# Tuning an Antibody Fv Against a PadR Family Regulator

The starting design was an antibody Fv, a pair of heavy-chain and light-chain variable domains, that could not be placed reliably on its target, a PadR family transcriptional regulator from Paludibaculum. All structures and binding changes described here were predicted by computation, and none was confirmed by measurement.

Target sequence: MPPQNSAQTALDLLILTLLDRRGPLHGYAIANFIEDLSDEALKVEEGSLYPALHRMEEKGWVAAEWTITGSKRRARQYSITHGGQSQLSAETQRWAGFSLGVARVLQQA

Starting design: VH: QVQLKESGPDLVQPSQTLSLTCTVSGFESTIYNDHWVRQPPGKGLEWVGTLHYDGDTDYNSALKSRLSISRDTSKNQVFLKLSSLETEDTAMYYCTREEFDEDDDATTTYWGQGTSVTVSS VL: DIQMTQTTSSLSASLGDRVTFSCRASQDVRYAVNWYQQKPDGTVKLLIFYASMLQSGVPSRFSGSGSGTDYSLTIANLEQEDFATYFCQQDYKIPMTFGSGTKLEIK

Here is the predicted structure of the unmutated complex.
């Protein structure tokens, strides 16, 4: 559980969780859901969001396709893959371990 | 750095045709939409119309019969023509360009400085 | 057509304050809300798109939030350059429509 990738790991976990639970979503909908569900505690910026989505697509964890919105705007819709579901399980376990480790240090420091 | 500049006459008479040009500089993308938006004095913003990246158009229904929006991609220009002018067409006219990323739905929107048009006899 | 309502026509606030602008859509717009700043000289700038996304070059003291029919723009730590009128706009359905605007006056 190296802390160097903790912020990236958290974002990956949140994206995969949303796609697993909510089905396919557009990128900006993912960002808005994270903000809404966290009661505005978490803010996902474009500069973090799209690099994460592209990396996850390259790794085969999400798939993307173009759709057309009601305002005739192109939008890229993301869905979780089988590989993404496996990664979600692994990241959930790692996060649980990381969270427990942080709690132990804060308790014993 | 992307800049949009509207140009055209600042004073026109009723029943004439308004012709505005939006000149775009510093722009390199090929996937974009162009919009015209206007603001009558002391009032809010009103959408005039959109020329989409695929060449399709959508016009404000109140203006549709008098309105034409087109572009010259080789000169990076967007045009507004509004015929049969009325004094109610007096407004600040803005062009905007909405740029799309080729690989995701990230967008960037640029606004012109606006040009003032007065329709008066 | 989708109506965008900004019921407050003007706000007064001091430098350093936090101010929030409200906007209500006549139907669910699924986060497709933009926020614009219009300076007194008439120049217009996009601040926030798709409810919460910060446009490139816009200071981080600006933020947007909301869902369904209710959306807001927040400016933290007001600066003198923030003296302007703020408009919301829906991009969910054609025709594109704007709120009437809220003018921010700095004391």
């Amino acid at each position: 559980m190296p802390p160097q990738n903790s912020a990236q790991t958290a974002l990956d976990l949140l994206i995969l969780t949303l796609l697993d639970r909510r089905g396919p979503l557009h990128g900006y909908a993912i960002a808005n859901f994270i903000e809404d569900l966290s009661d505005e505690a978490l803010k996902v910026e474009e500069g973090s969001l799209y690099p994460a989505l592209h990396r996850m697509e390259e790794k085969g964890w999400v798939a993307a396709e173009w759709t057309i919105t009601g305002s005739k705007r192109r939008a890229r819709q993301y869905s979780i893959t089988h590989g993404g579901q496996s990664q979600l399980s692994a990241e959930t376990q790692r996060w649980a371990g990381f969270s427990l480790g942080v709690a132990r240090v804060l308790q014993q420091a | 750095q992307v800049q949009l500049k509207e140009s055209g006459p600042d004073l026109v008479q009723p029943s004439q045709t308004l012709s505005l040009t939006c000149t775009v500089s510093g722009f390199e993308s090929t996937i974009y939409n162009d919009h015209w938006v206007r603001q009558p004095p002391g009032k809010g913003l009103e959408w005039v119309g959109t020329l989409h990246y695929d060449g399709d158009t959508d016009y404000n229904s109140a203006l549709k019969s008098r309105l034409s929006i087109s572009r010259d991609t080789s000169k990076n220009q967007v045009f507004l023509k509004l015929s049969s002018l009325e004094t109610e067409d007096t407004a600040m006219y803005y062009c905007t360009r909405e740029e799309f990323d080729e690989d995701d739905d990230a967008t960037t929107t640029y606004w012109g400085q606006g040009t003032s048009v007065t329709v008066s006899s | 057509d989708i109506q965008m309502t900004q019921t407050t026509s003007s706000l007064s606030a001091s430098l350093g304050d936090r101010v929030t602008f409200s906007c209500r859509a006549s139907q669910d717009v699924r986060y497709a809300v933009n926020w614009y700043q219009q300076k007194p000289d008439g120049t217009v700038k996009l601040l926030i798109f798709y409810a919460s996304m910060l446009q490139s070059g816009v200071p981080s003291r600006f933020s947007g939030s909301g869902s369904g029919t209710d959306y807001s723009l927040t400016i933290a730590n007001l600066e003198q350059e923030d003296f302007a009128t703020y408009f919301c706009q829906q991009d969910y359905k054609i025709p594109m429509t704007f709120g009437s605007g809220t003018k921010l006056e700095i004391k």

Residues were numbered sequentially along each chain, not by an antibody convention. Each step mutated the running best and was compared with it.

## Step 1

The first mutations were heavy-chain Asp103Glu + light-chain Lys93Asp, in CDR-H3 and CDR-L3, where neither original residue had assignable contacts. Their predicted effect on binding was favorable, and the variant became the running best. The Fv now had a defined pose, with Glu103 grazing target His54 and Arg76, and Asp93 grazing target Gly70 and Ser71. Such faint contacts explained little, although added negative charge may have suited the basic target stretch from Lys72 to Arg76.

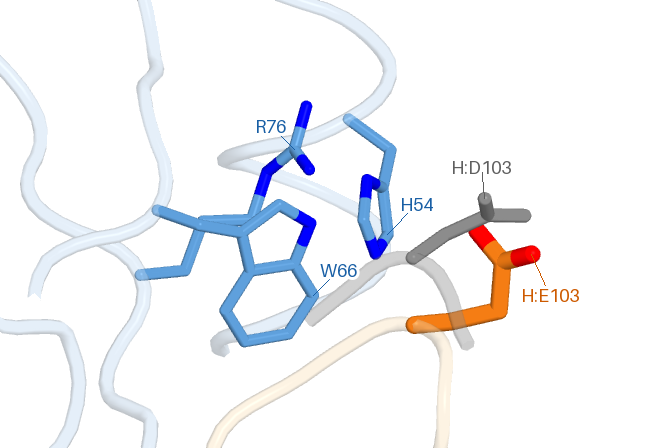
Heavy-chain Asp103Glu, with the old side chain gray, the new one orange, and target His54, Trp66 and Arg76 blue. The close-ups each come from a single predicted structure, whose polar contacts are dashed; the text counts only contacts that most of the models share.

## Step 2

Light-chain Ala51Glu + Ile94His replaced an alanine that brushed target Asn32 and an isoleucine lying against target Ser71 and Lys72. The predicted outcome for binding was a steep decline, and the pair was discarded. No reliable pose remained. Glutamate may have been repelled by nearby target acids, or histidine may have fitted poorly.

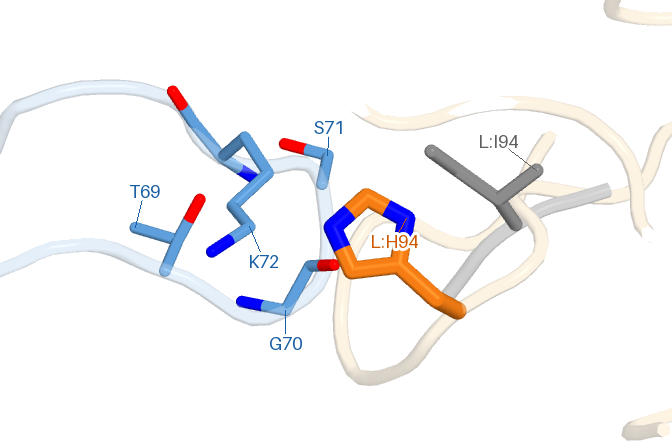
Light-chain Ile94His beside target Gly70, Ser71 and Lys72.

## Step 3

Heavy-chain Glu98Tyr + Asp104Glu altered a salt-bridge partner of target Arg73 and a residue resting on target Tyr50. The direction of predicted binding was downward, so the running best stood. The variant's placement was uncertain. Losing the charge opposite Arg73 was a plausible cause, though the longer acid at 104 could have contributed.

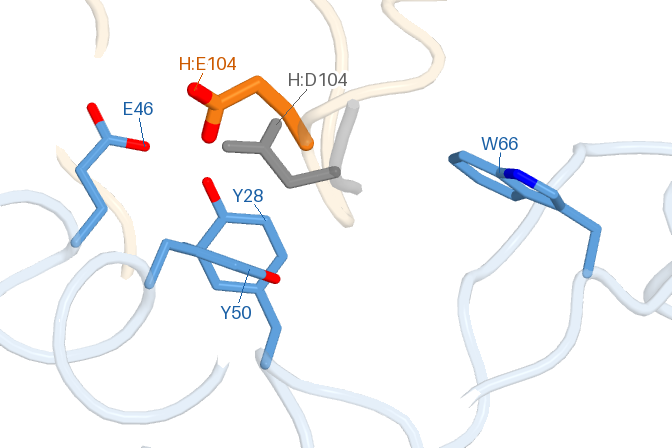
Heavy-chain Asp104Glu laid onto the earlier pose, near target Glu46 and Tyr50.

## Step 4

The binder was changed by heavy-chain Asp105Glu + light-chain Ser52Arg. Asp105 had touched target Tyr28 and Tyr50, hydrogen-bonding to Tyr50 and the backbone of Gly27 and Arg76. Ser52 had hydrogen-bonded to target Asn32. A large enhancement of predicted binding followed, and both mutations were carried forward.

Glu105 lay along target residues 26 to 28, kept the Gly27 and Tyr50 bonds, and exchanged the Arg76 backbone bond for one to Tyr28. Arg52 kept the Asn32 bond, packed along target Asn32, Glu35 and Asp36, and formed salt bridges with Asp36 and Glu40. A long, positive side chain probably suited this acidic patch, but this step could not apportion the gain.

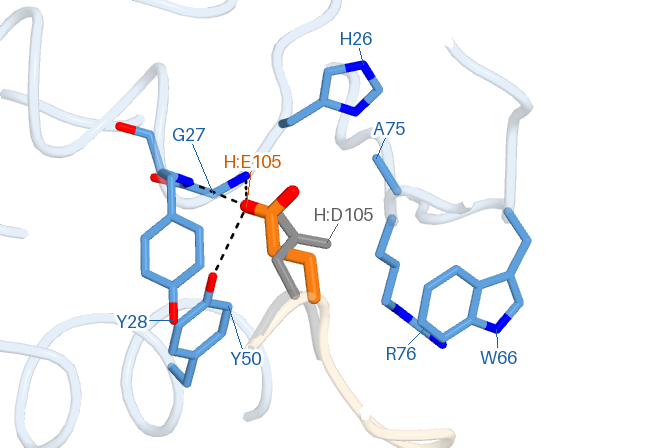
Heavy-chain Asp105Glu among target His26, Gly27, Tyr28, Tyr50 and Arg76.

## Step 5

Light-chain Arg52His + Ile94Leu changed that arginine and the isoleucine against target Ser71 and Lys72. So altered, the Fv was expected to bind much less readily, and it was set aside. It had no dependable pose. Histidine, shorter and mostly uncharged, probably could not replace the bridges to target Asp36 and Glu40.

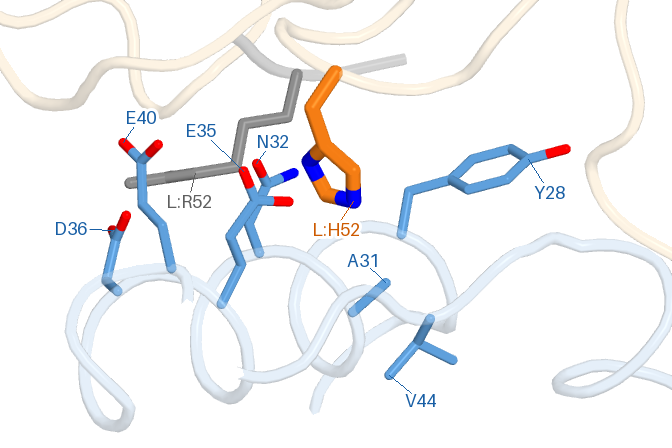
Light-chain Arg52His with target Asn32, Glu35, Asp36 and Glu40.

## Step 6

Heavy-chain Phe100Asp + light-chain Arg52Gln replaced a ring lying on target Arg73 and the arginine at the acidic patch. The computed effect on binding was strongly detrimental, and neither was kept. The pose became uncertain. Glutamine can donate hydrogen bonds but cannot form salt bridges, a possible explanation that could not be separated from the change at 100.

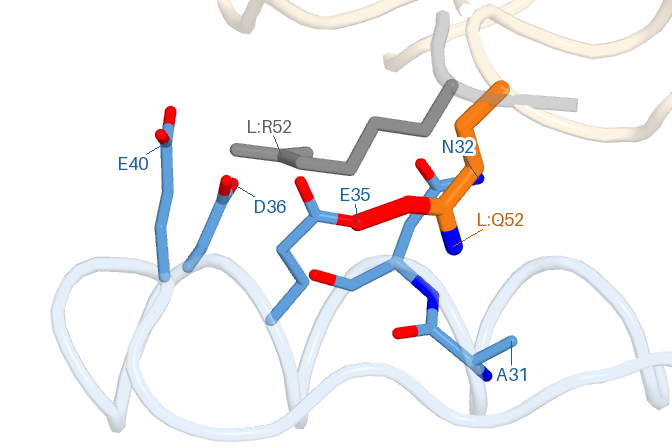
Light-chain Arg52Gln with target Asn32, Asp36 and Glu40.

## Step 7

Heavy-chain Asp104Thr + light-chain Ile94Leu changed the contacts with target Tyr50 and with target Ser71 and Lys72, respectively. The outcome for predicted binding was essentially no change, and the running best stood. Thr104 only skimmed target Glu46 and Tyr50, while Leu94 packed as isoleucine had. This tolerance of leucine pointed to Arg52His as the likely cause of the decline in step 5.

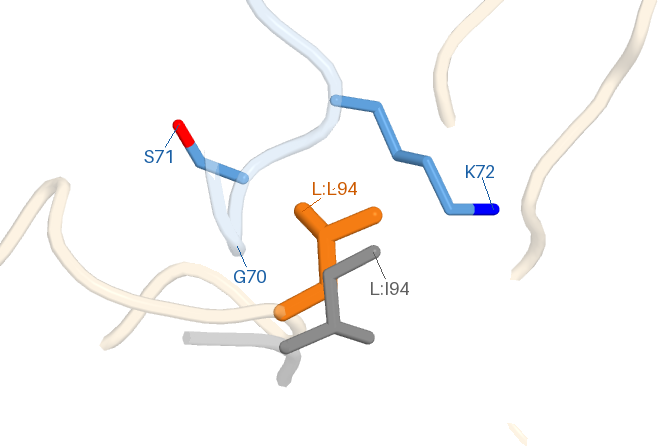
Light-chain Ile94Leu beside target Gly70, Ser71 and Lys72.

## Step 8

This step combined heavy-chain Asp101His + Asp104Glu with light-chain Tyr31Met. Asp101 had grazed target Trp66, and Asp104 had rested on target Tyr50. Tyr31 had covered target Asn32, Phe33 and Asp36, hydrogen-bonding to the last. Predicted binding moved sharply downward, and the set was dropped. No contacts could be assigned. Methionine lacks tyrosine's ring and hydroxyl, which may have mattered, although the heavy-chain mutations remained suspects too.

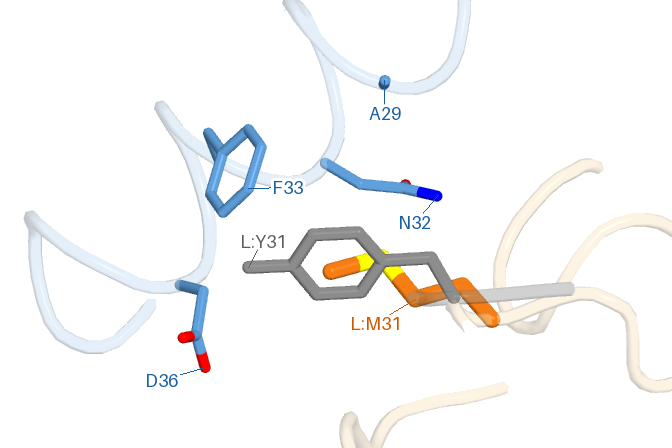
Light-chain Tyr31Met with target Asn32, Phe33 and Asp36.

## Step 9

The binder received heavy-chain Asp58Glu and light-chain Tyr31Leu + Tyr92Asp. Asp58 had formed a salt bridge with target Lys72, Tyr31 had bonded to target Asp36, and Tyr92 had shared a backbone hydrogen bond with target Ser71. Severe impairment of modelled binding followed, and none was retained. The Fv could not be placed reliably. A second loss involving Tyr31 suggested that its ring or hydroxyl mattered, without isolating it.

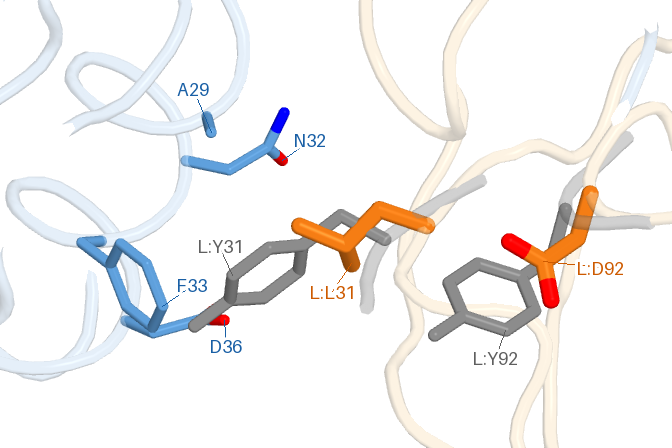
Light-chain Tyr31Leu + Tyr92Asp, shown with target Asn32, Phe33 and Asp36.

## Step 10

Heavy-chain Thr107Leu + light-chain Phe49Leu replaced a threonine in faint contact with target Tyr28 and Arg73 and a framework ring against Tyr28. The Fv was expected to bind about as before, and the running best was unchanged. Leu107 leaned on Arg73 and Leu49 still met Tyr28, suggesting that an aliphatic side chain could supply the packing at 49.

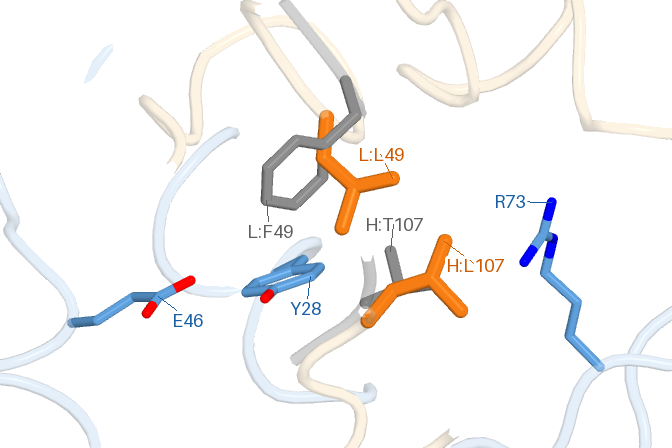
Heavy-chain Thr107Leu + light-chain Phe49Leu with target Tyr28, Glu46 and Arg73.

## Step 11

Heavy-chain Asp58Asn and light-chain Arg52Ile + Tyr92Gly changed the partners of target Lys72, the acidic patch and the Ser71 backbone, respectively. Their predicted effect on binding was highly detrimental, and they were discarded. No clear pose emerged. Removing charges from two salt-bridging sites offered one explanation, and glycine may also have loosened CDR-L3.

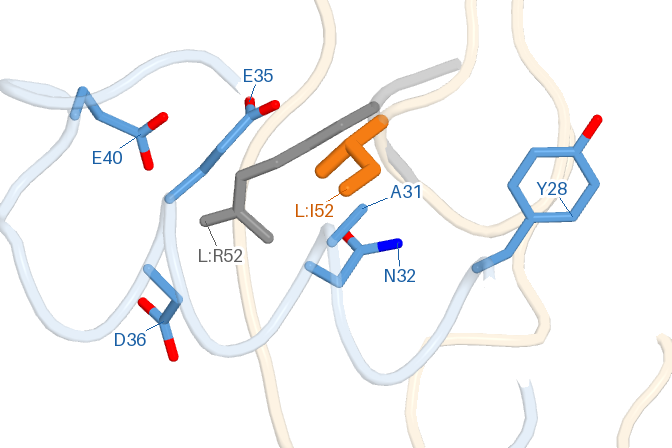
Light-chain Arg52Ile laid onto the earlier pose, near target Asn32, Asp36 and Glu40.

## Step 12

Heavy-chain Asp56Ile + light-chain Arg52Gly replaced residues that bridged to target Lys72 and to target Asp36 and Glu40. The outcome was a large decline in predicted binding, leaving the running best in place. The interface could not be modelled with confidence. Glycine offered the acidic patch no side chain, a likely cost, while the share due to Ile56 was unknown.

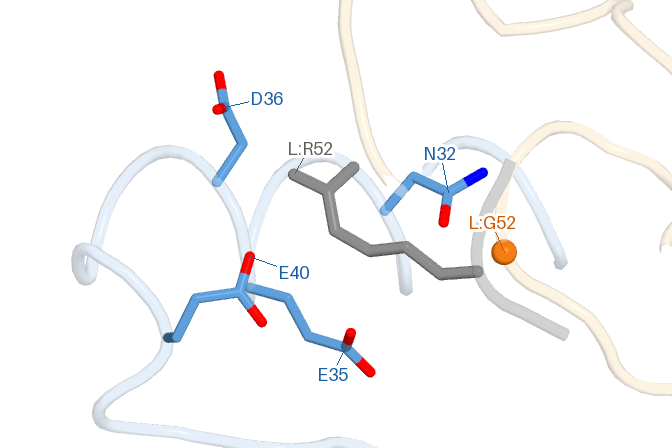
Light-chain Arg52Gly with target Asn32, Glu35, Asp36 and Glu40.

## Step 13

Heavy-chain Tyr53Asp + light-chain Arg52Tyr changed a ring resting on target Arg74 and, again, the arginine facing the acids. The direction of computed binding was steeply downward, and the pair was dropped. Placement was again unreliable. Every replacement of Arg52 had now accompanied a large loss, implying a need for its charge and reach, though none was made alone.

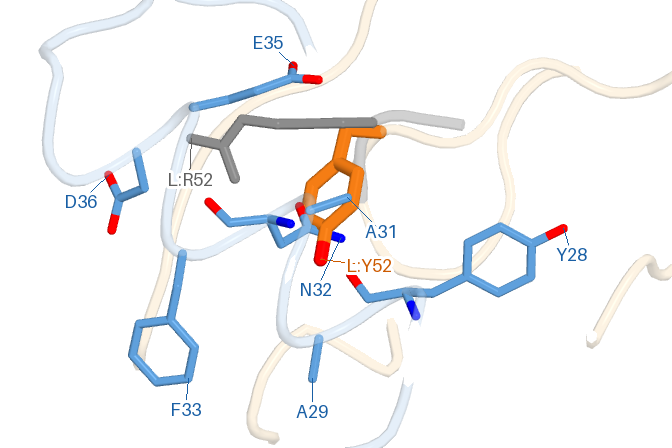
Light-chain Arg52Tyr laid onto the earlier pose, near target Asn32, Glu35 and Asp36.

## Step 14

The binder was changed by heavy-chain Tyr53Phe + light-chain Met53Arg. The tyrosine had contacted target Arg74, and the methionine target Tyr28 and Ala31. Impairment of predicted binding followed, and the variant was not kept.

The phenylalanine still met Arg74. The new arginine touched target Tyr28, formed a salt bridge with Glu35, and hydrogen-bonded to Asn32 and the Val44 backbone. However, light-chain Arg52 lost its Asn32 bond and its packing against Glu35 and Asp36. The adjacent arginines probably competed for one patch, so that new contacts came at a neighbor's expense.

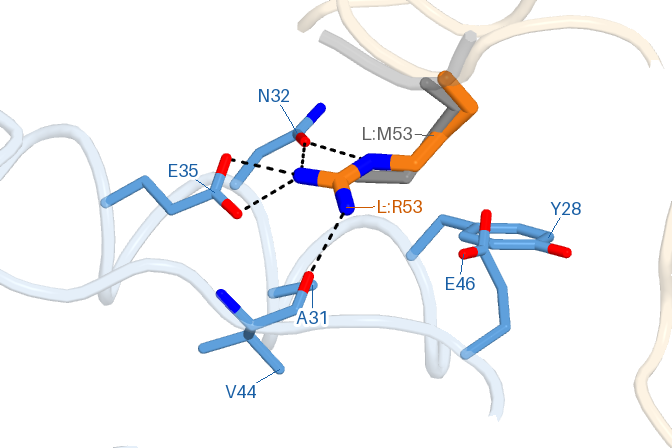
Light-chain Met53Arg with target Tyr28, Asn32, Glu35 and Val44.

## Step 15

Heavy-chain Tyr53Phe + Asp56Ser + Phe100Asn altered the ring on target Arg74, a salt bridge to target Lys72 and the ring on target Arg73. The resulting Fv was expected to bind more readily and became the running best.

Phe53 now reached target Ile68 as well as Arg74, whereas Ser56 only brushed Lys72, and Asn100 only brushed Arg73 and Arg74. Elsewhere, heavy-chain Glu105 gained a hydrogen bond to the target Arg76 backbone. Better nonpolar packing or a resettled CDR-H3 may have outweighed the lost contacts, but no single mutation could be credited.

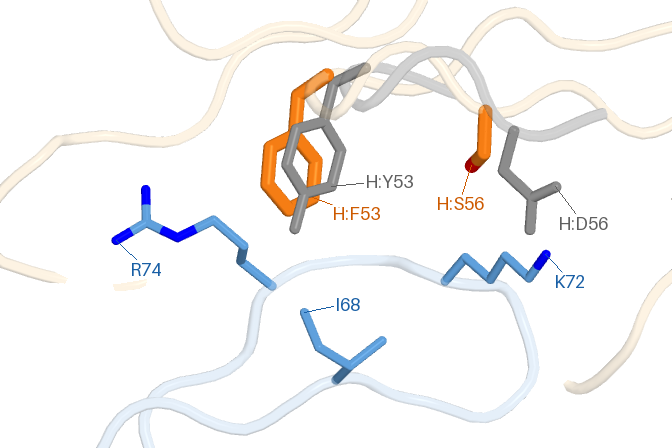
Heavy-chain Tyr53Phe + Asp56Ser with target Ile68, Lys72 and Arg74.

## Step 16

Next came heavy-chain Thr107Val + light-chain Arg30Ile. Thr107 had by then formed hydrogen bonds to target Arg73 and, through its backbone, target Tyr28, while Arg30 had no lasting contact. The predicted effect on binding was neutral, and the running best stood. Val107 lay against Arg73, Ile30 grazed target Phe33, and light-chain Tyr50 lost its contacts with target His26. New packing may have offset the missing bonds.

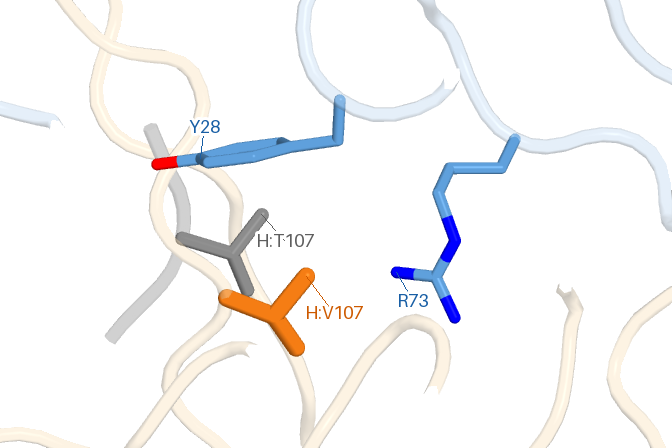
Heavy-chain Thr107Val with target Tyr28 and Arg73.

## Step 17

Heavy-chain Asp104Thr + Glu105Asp changed two residues touching target Tyr50, the second also bonded to the target backbone at Gly27, Tyr28 and Arg76. The computed outcome for binding was no appreciable change, and the pair was not adopted. Thr104 still rested on Tyr50. Asp105 retained only the Gly27 and Tyr50 hydrogen bonds and packed against target Tyr50 and Ala75. Either acid apparently served, suggesting that light-chain Ser52Arg had supplied much of the gain in step 4.

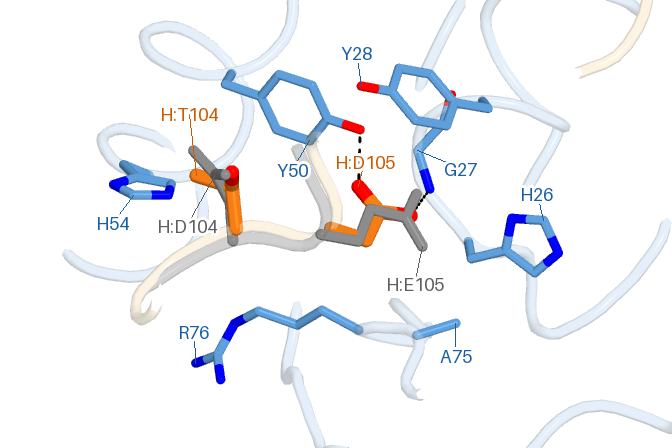
Heavy-chain Asp104Thr + Glu105Asp with target Gly27, Tyr28, Tyr50 and Ala75.

## The final design and what the target favored

The best design overall came from step 15, with a confidently modelled interface and far better predicted binding than the start. It carried heavy-chain Tyr53Phe + Asp56Ser + Phe100Asn + Asp103Glu + Asp105Glu and light-chain Ser52Arg + Lys93Asp.

Final design: VH: QVQLKESGPDLVQPSQTLSLTCTVSGFESTIYNDHWVRQPPGKGLEWVGTLHFDGSTDYNSALKSRLSISRDTSKNQVFLKLSSLETEDTAMYYCTREENDEEDEATTTYWGQGTSVTVSS VL: DIQMTQTTSSLSASLGDRVTFSCRASQDVRYAVNWYQQKPDGTVKLLIFYARMLQSGVPSRFSGSGSGTDYSLTIANLEQEDFATYFCQQDYDIPMTFGSGTKLEIK

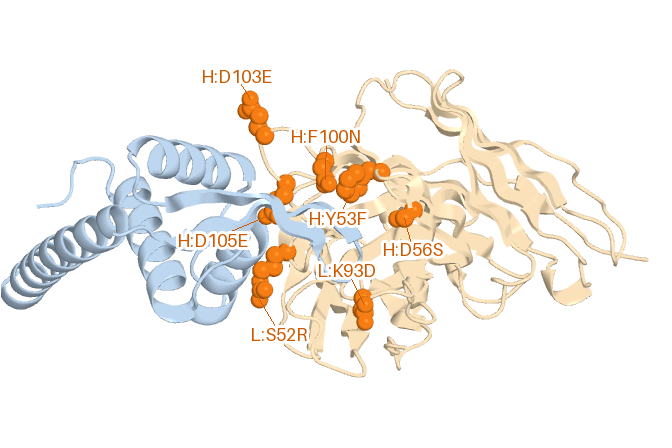
The final complex, with the target pale blue, the binder pale orange, and side chains that differ from the start as orange spheres.

The predictions favored a binder that matched two oppositely charged parts of the target. At the acidic patch of target Asp36 and Glu40, they favored arginine at light-chain 52 and, less certainly, tyrosine at light-chain 31. At the basic stretch, heavy-chain Asp58 paired with target Lys72, while heavy-chain Glu98 and light-chain Asp91 paired with target Arg73. Nonpolar packing accompanied these acids, supplied by phenylalanine at heavy-chain 53 and isoleucine or leucine at light-chain 94.

Around target Tyr28, the favored designs had an acid at heavy-chain 105 to accept hydrogen bonds from target Tyr50 and the Gly27 backbone, and aromatic or hydrophobic side chains at light-chain 49, 50 and 53. Heavy-chain 104 tolerated threonine, and heavy-chain 107 tolerated leucine or valine.

Because mutations came in groups, these preferences remained inferences. The predictions argued most consistently against replacing light-chain Arg52, and more tentatively against placing a second arginine beside it, removing light-chain Tyr31, or altering heavy-chain Asp58 and Glu98.